Mutating a minibinder against antibiotic biosynthesis monooxygenase

The target was antibiotic biosynthesis monooxygenase, represented by this sequence: MAYVVQAVWTARDGEESAVADIVRIITPLSRQEPGNLGYQAHVSTDDPRRFMIYEQYVDAAAFEAHRASAHFQKYVVGDCLARLASREVVAYEPLDP

The starting minibinder had this sequence: NKMLEITEEMLEVIFGIIEIARDIAEKGEYSEGDKEIAREFYFQVPLILKNNREAREEAEEKGIDDKELKSKMDKLEDVAKEALDSAKQIINN

The two are predicted to dock like this:
Amino acid sequence: MAYVVQAVWTARDGEESAVADIVRIITPLSRQEPGNLGYQAHVSTDDPRRFMIYEQYVDAAAFEAHRASAHFQKYVVGDCLARLASREVVAYEPLDP
Amino acid sequence: NKMLEITEEMLEVIFGIIEIARDIAEKGEYSEGDKEIAREFYFQVPLILKNNREAREEAEEKGIDDKELKSKMDKLEDVAKEALDSAKQIINN
């Protein structure tokens, strides 16, 4: 059963472009992870600071592996988080398998 | 000098965590989004400490006696404790 994650990142004022650049870097790296089933980033049509990332993994352990990956630590933890005003991450199961 | 490079990258991540936590703390009031950032820090710092410990054990096994490397590994442990304390304060308030 897939493990679905919705991440909503809100950039600080003036950091929108840097956050978008980071997301563009980590998207292909995340898609290459053995347990990743999908990774697609979106920007809000109303607020250019707000990003939504739709993520799918084979299971919760694969999501944990994503968080422990070198690219997550380098680009998200070590760079992107400093540029965010807030971050929300919620996990889901598919309602209709 | 791969061990030194890896240790320096881990230090950069830990220092980034402290800087972010300081910026959040200046708000005086924490949103659920702020707490989620802090929860990610609380998850990450133990992983970084484990990696540092494993790198230290590898250096000892190989007989590597590099004072700069050892100093950075020691500093990483000190700074990591501060990062954990900061993250925990944000999560709990």
């Amino acid at each position: 059963m897939a493990y679905v994650v919705q991440a909503v990142w809100t950039a600080r004022d003036g950091e929108e472009s840097a956050v978008a650049d980071i997301v563009r870097i980590i998207t292909p790296l995340s898609r290459q992870e053995p347990g990743n089933l999908g990774y697609q980033a979106h920007v809000s049509t109303d607020d250019p600071r707000r990003f939504m990332i739709y993520e799918q993994y084979v299971d919760a352990a694969a999501f944990e592996a994503h968080r422990a990956s070198a690219h997550f630590q380098k680009y998200v933890v070590g760079d992107c988080l400093a540029r965010l005003a807030s971050r929300e991450v919620v996990a889901y199961e598919p309602l209709d398998p | 000098n791969k061990m030194l490079e890896i240790t320096e990258e881990m230090l950069e991540v830990i220092f980034g965590i402290i800087e972010i936590a300081r910026d959040i703390a200046e708000k005086g009031e924490y949103s659920e989004g702020d707490k989620e950032i802090a929860r990610e820090f609380y998850f990450q710092v133990p992983l970084i400490l484990k990696n540092n410990r494993e790198a230290r054990e590898e250096a000892e096994e190989k007989g590597i006696d590099d004072k700069e490397l050892k100093s950075k590994m020691d500093k990483l442990e000190d700074v990591a404790k501060e990062a954990l304390d900061s993250a925990k304060q944000i999560i709990n308030n």

All structures and outcomes here were computed predictions, and none was measured in an experiment.

The design carrying E40D behaved in the prediction as a weaker binder than the start. Glu40, on the binder's second helix, had formed salt bridges with the target's Arg67 and Arg87 and rested against Phe72, Leu81 and Arg87. Aspartate has the same charge but is one methylene shorter. It kept the contacts with Leu81 and Arg87 and lost the others, while the binder's Phe43 and Gln44 also lost contacts with Arg67. The shorter reach probably suited this site less well, and Glu40 stayed.

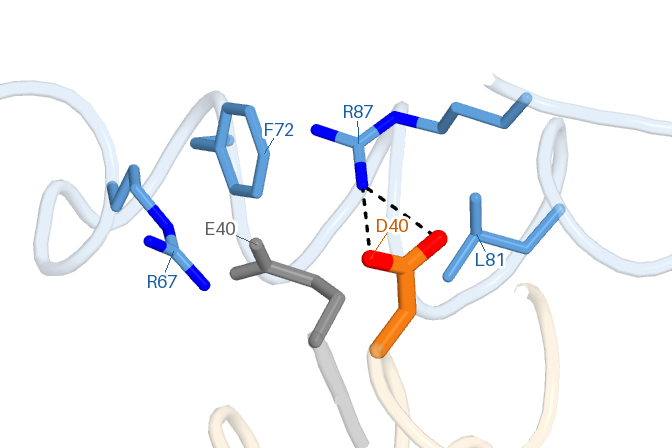
E40D is shown with the target's Arg67, Phe72, Leu81 and Arg87, with the old side chain in gray, the new one in orange and target residues in blue. Each close-up shows one of several predicted models, with close polar atoms joined by dashes; only those that persist from model to model count as bonds in the text.

The mutation E40Q pushed predicted binding sharply downward from the start. Glutamine is about as long as glutamate, but its neutral amide cannot form salt bridges. This design could not be placed reliably on the target, so its contacts were unknown. A reasonable inference was that the target's two arginines called for a negative charge.

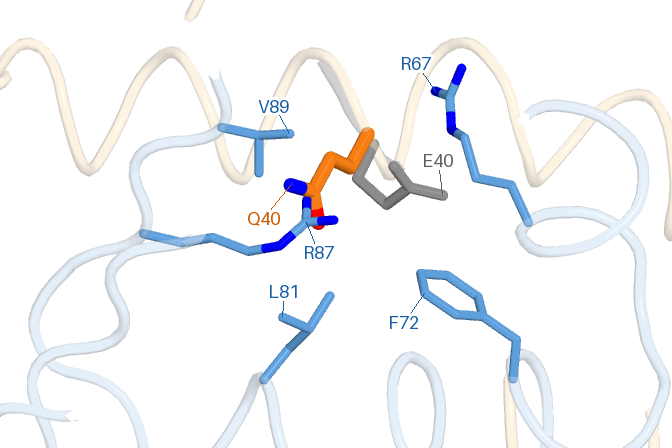
E40Q is laid onto the earlier design's pose, beside the target's Arg67, Phe72, Leu81 and Arg87.

When Q44R was evaluated, the design was predicted to bind far more weakly than the start. The binder's Gln44, one helical turn beyond Glu40, had made hydrogen bonds to the target's Gln73 and the backbone of Arg67, and had leaned on Val77. No dependable arrangement emerged with arginine. Its extra length, or a positive charge so near the target's Arg67, may have been hard to accommodate.

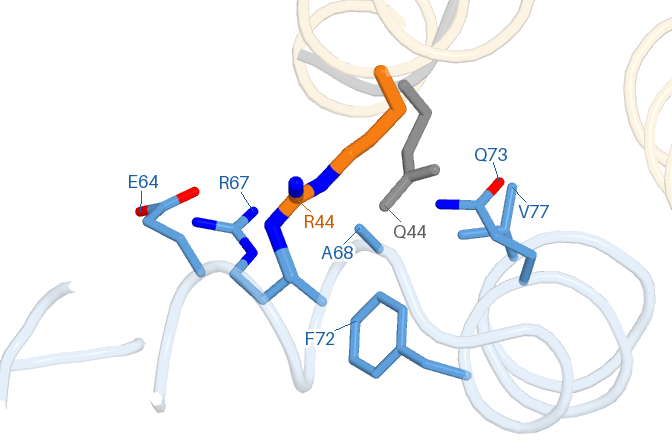
Q44R is shown with the target's Glu64, Arg67, Phe72, Gln73 and Val77.

With G16N applied, predicted binding was enhanced over the start. Gly16, on the binder's first helix, had made no consistent contact with the target. Asparagine reached the target's Gly78, lying against it and hydrogen bonding to its backbone. A glycine leaves the backbone around it accessible, which plausibly made this spot a good match for a small amide. The mutation was carried forward, and this became the best design so far.

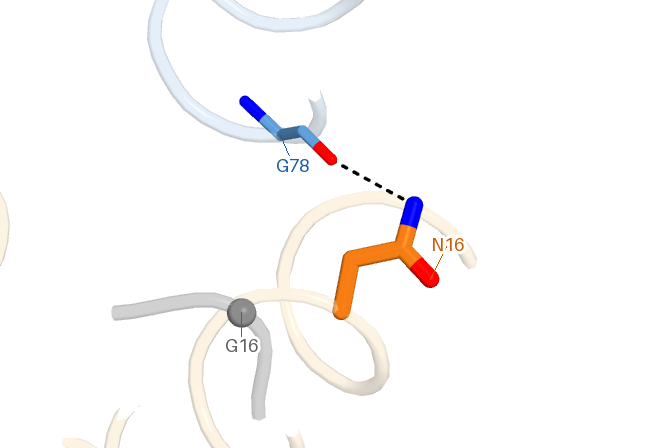
G16N is shown with the target's Gly78.

Modelled binding under Q44E was severely impaired relative to the G16N design. Glutamate formed a salt bridge with the target's Arg67 and touched Phe72 and Val77, but both of glutamine's hydrogen bonds disappeared. The binder's Ile37 also came away from the target's Leu81. An amide can donate hydrogen bonds, whereas a carboxylate can only accept them, and the new charge pair apparently did not make up for that difference.

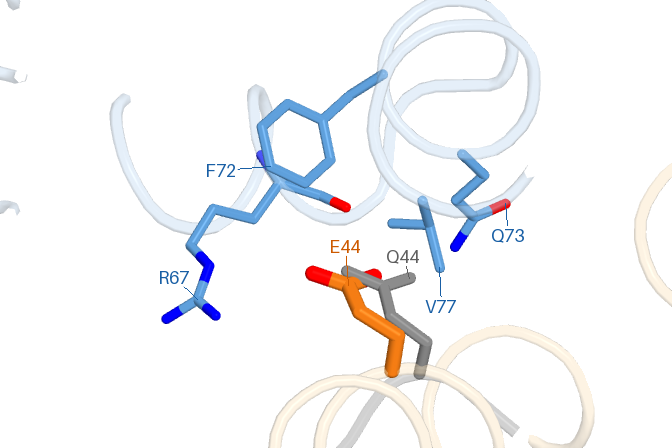
Q44E is shown with the target's Arg67, Phe72, Gln73 and Val77.

The Q44I design behaved computationally as a much poorer binder than the best design so far. Its placement on the target was too uncertain to read contacts from. Isoleucine is branched and nonpolar, so its side chain could not have replaced the hydrogen bonds to the target's Arg67 and Gln73, a likely reason for the drop.

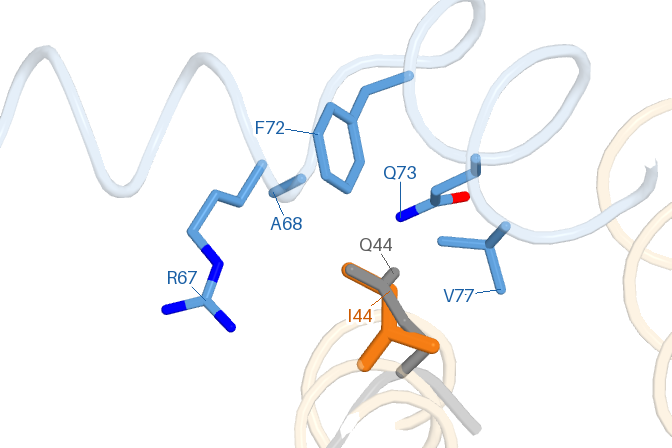
Q44I is shown with the target's Arg67, Ala68, Phe72, Gln73 and Val77.

The mutation E40Y drove predicted binding far below that of the best design so far. In that design, the binder's Glu40 bridged the target's Arg67 and Arg87 and lay against Leu81. Tyrosine gave no trustworthy model of the complex. It removed the charge and added a bulky ring at once, and either change could have contributed.

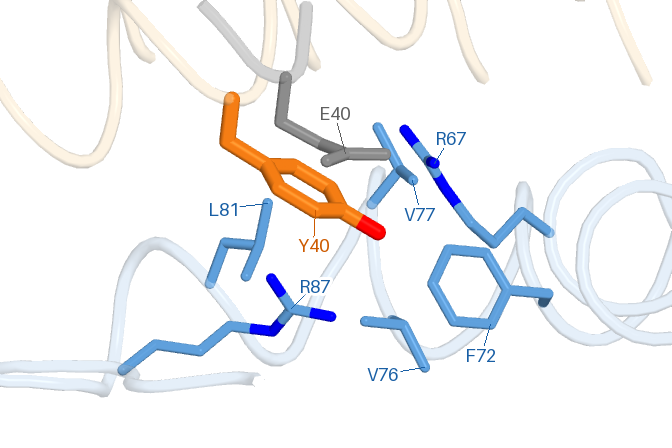
E40Y is shown with the target's Arg67, Phe72, Val77, Leu81 and Arg87.

On evaluation, I48E was predicted to bind much more weakly than the best design so far. Ile48, on the binder's second helix, had rested against the target's Gln73, which glutamate only grazed. Contacts along the first helix changed too: the binder's Val13 traded the target's Gln73 for Val77, and Asn16 stopped lying against Gly78 while gaining a hydrogen bond to the Val77 backbone. Replacing a nonpolar support with a charge seemed to have disturbed the fit beyond the mutated site.

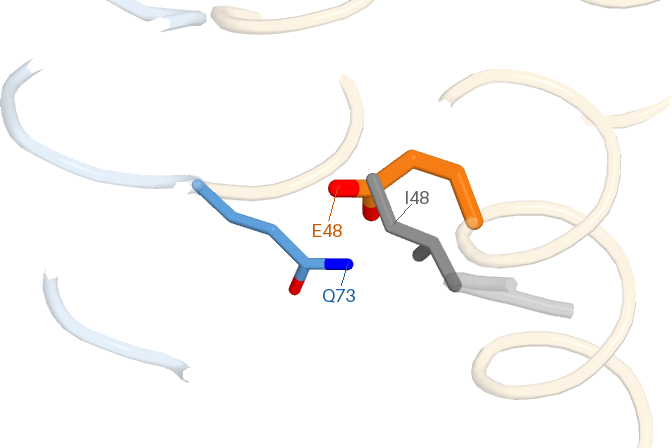
I48E is shown with the target's Gln73.

With Q44Y applied, computed binding was greatly reduced from the best design so far. Tyrosine kept a hydrogen bond to the backbone of the target's Arg67, added another to that residue, and pressed against Arg67, Phe72, Gln73 and Val77. That looked like a generous set of contacts, but the hydrogen bond to Gln73 was missing, as it had been with glutamate. Glutamine's particular size and bonding pattern appeared to matter more than broad contact.

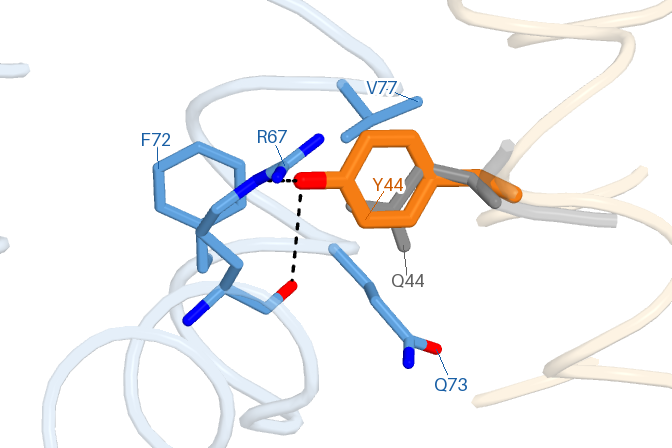
Q44Y is shown with the target's Arg67, Phe72, Gln73 and Val77.

Predicted binding under G33F was greatly improved over the best design so far. Gly33, on the binder's second helix, had only brushed the target's Ala85. The phenylalanine ring spread across Leu84, in a target loop, and Ala85, Ser86 and Arg87, in the adjoining strand. Elsewhere, the binder's Met10 gained contacts with the target's Ala70 and Gln73. The ring probably helped by burying surface that glycine had left open, and replacing a flexible glycine may also have steadied the helix. G16N/G33F became the best design so far.

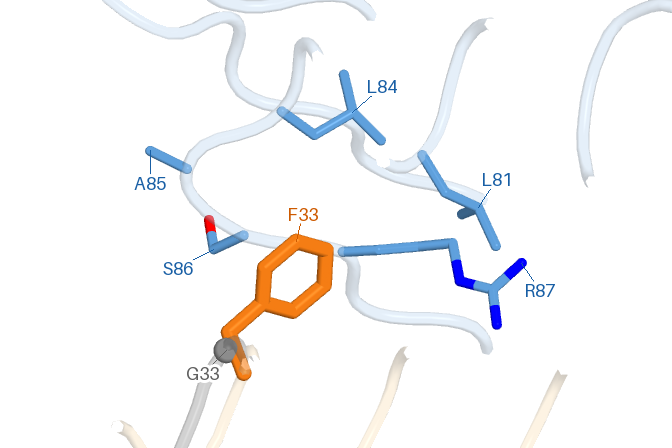
G33F is shown with the target's Leu81, Leu84, Ala85, Ser86 and Arg87.

The I48S design behaved in the model as a weaker binder than G16N/G33F. Serine made a hydrogen bond to the target's Gln73 in place of isoleucine's nonpolar contact, and the binder's Met10 lost touch with the target's Ala70 and Gln73. Taken with I48E, this suggested that position 48 was better served by hydrophobic bulk. A new hydrogen bond often gains little, because both partners must give up bonds to water to form it.

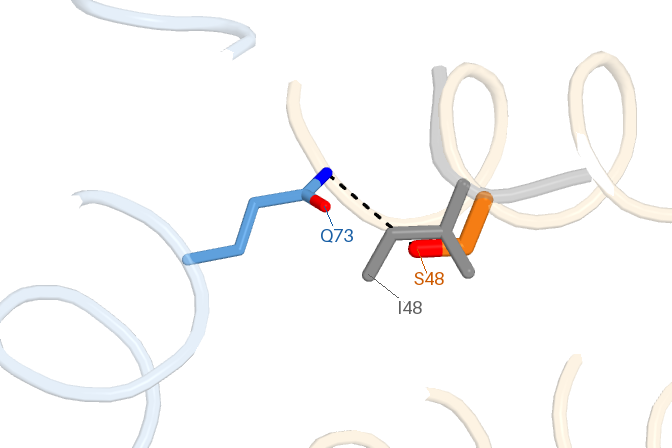
I48S is shown with the target's Gln73.

The mutation E40F sent predicted binding steeply downward from the best design so far. Phenylalanine settled against the target's Phe72, Val77, Leu81 and Arg87, but it could make neither of glutamate's salt bridges. The binder's Glu36 lost its own salt bridge to Arg87 as well. Although the ring found hydrophobic neighbours, these apparently could not compensate for the lost charge pairing.

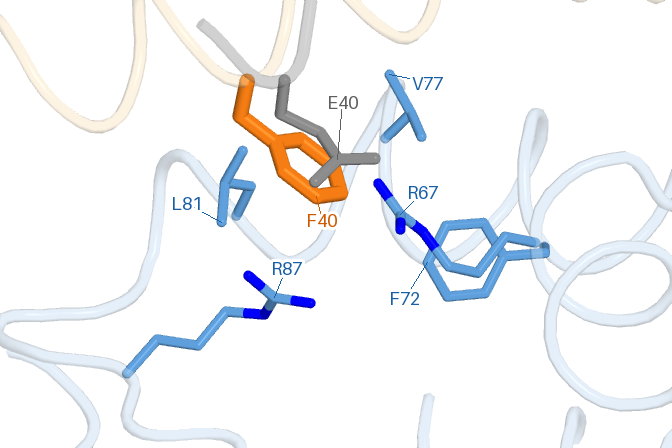
E40F is shown with the target's Arg67, Phe72, Val77, Leu81 and Arg87.

E40D was evaluated again, now added to G16N/G33F, and was predicted to bind more weakly than that design. This time aspartate kept the salt bridges to the target's Arg67 and Arg87 and the contact with Leu81, so the contacts did not explain the result. The shorter side chain may have made the same interactions with poorer geometry.

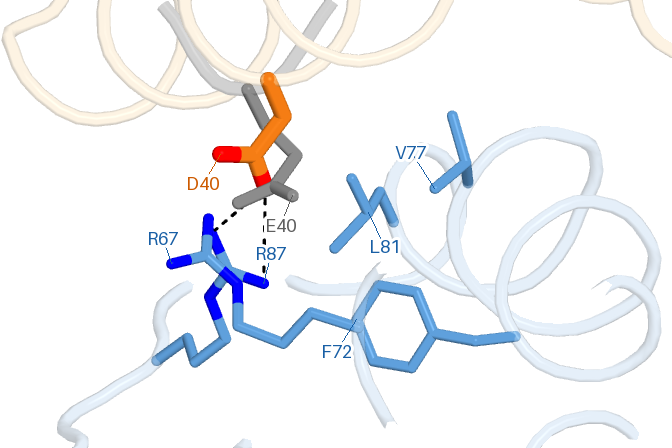
E40D is shown with the target's Arg67, Phe72, Val77, Leu81 and Arg87.

With E9Q applied, expected binding was maintained at about the level of the best design so far. Glu9, on the binder's first helix, had formed a salt bridge with the target's Lys74, and glutamine stayed against that lysine without the charge pairing. The binder's Met10 also lost its contacts with the target's Ala70 and Gln73. Neither loss seemed costly, which made Met10 an unlikely explanation for the earlier I48S result. The mutation was not carried forward.

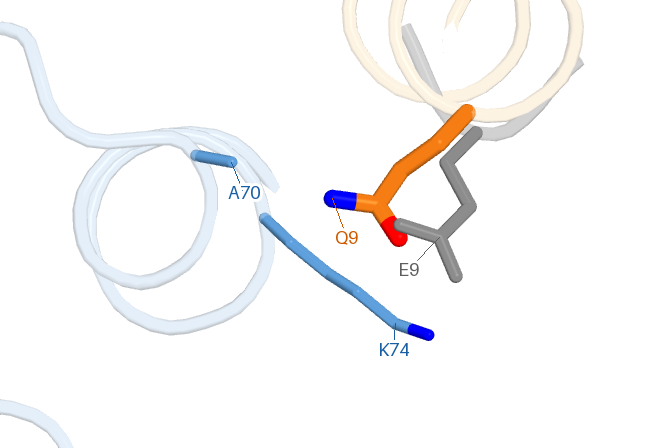
E9Q is shown with the target's Ala70 and Lys74.

Computed binding under E40N was heavily impaired compared with the best design so far. Asparagine still touched the target's Leu81, but the salt bridges to Arg67 and Arg87 were gone. Aspartate, which is nearly the same size, had cost less in the same background, pointing to charge as the main requirement at position 40.

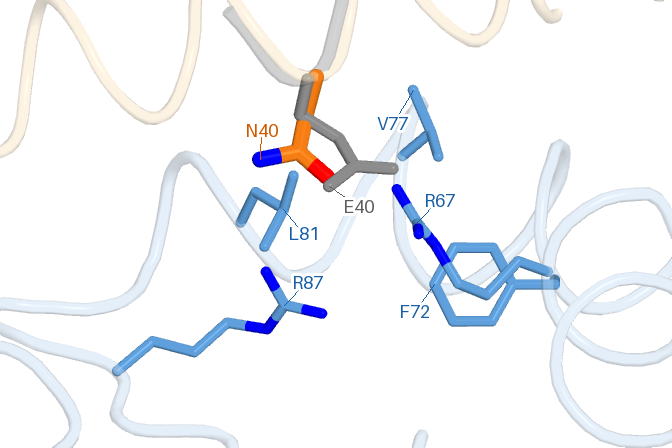
E40N is shown with the target's Arg67, Phe72, Val77, Leu81 and Arg87.

Q44I, this time added to G16N/G33F, behaved in the prediction as a much weaker binder than that design. Isoleucine sat against the target's Gln73 and Val77 with neither of glutamine's hydrogen bonds. The binder also lost the Glu9 salt bridge and the Met10 contacts, but E9Q had shed those with little effect. The missing hydrogen bonds were therefore the more likely cause, and Gln44 stayed.

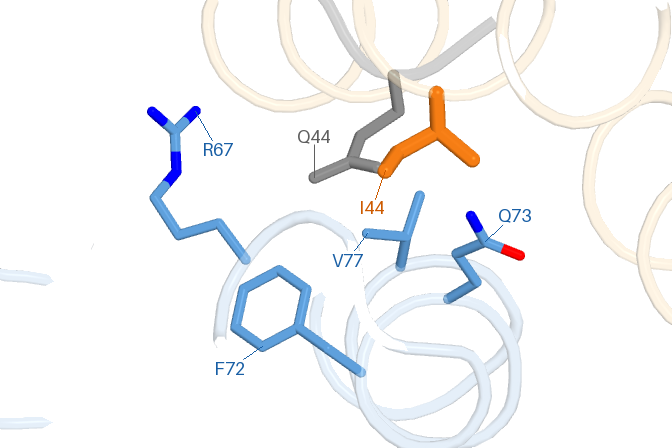
Q44I is shown with the target's Arg67, Phe72, Gln73 and Val77.

The best design overall was G16N/G33F, which had a confidently modelled interface and was predicted to bind far better than the start. Its sequence was: NKMLEITEEMLEVIFNIIEIARDIAEKGEYSEFDKEIAREFYFQVPLILKNNREAREEAEEKGIDDKELKSKMDKLEDVAKEALDSAKQIINN

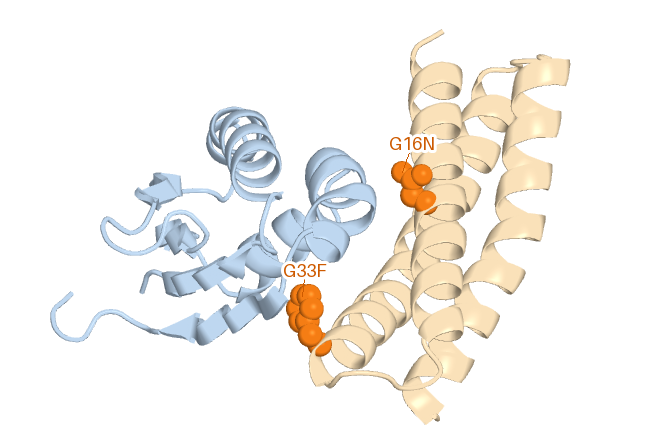
The whole G16N/G33F complex is shown with the target in pale blue, the binder in pale orange and the side chains that differ from the start as orange spheres.

For this target, the predictions favored a binder with two well-matched polar residues on its second helix. Position 40 called for glutamate, whose charge and reach suited the target's Arg67 and Arg87. Position 44 called for glutamine, which hydrogen bonded to both the target's Gln73 and the Arg67 backbone. Around them, the predictions favored an aromatic ring at binder position 33 to cover the target from Leu84 to Arg87, a small amide at position 16 to meet the backbone of the target's Gly78, and a nonpolar side chain such as isoleucine at position 48 against the target's Gln73. The binder's Ile17, Ile20, Ile37 and Phe41 covered the target's Val77, Leu81 and Ala82, though no mutation tested their importance.

The changes to avoid, by these predictions, were shortening Glu40 or replacing it with a neutral amide or a ring, exchanging Gln44 for a charged, aliphatic or aromatic residue, and making position 48 acidic or small and polar. The charge at binder position 9 appeared dispensable. Both predicted gains came from giving a side chain to a glycine that faced the target, while leaving Glu40 and Gln44 in place.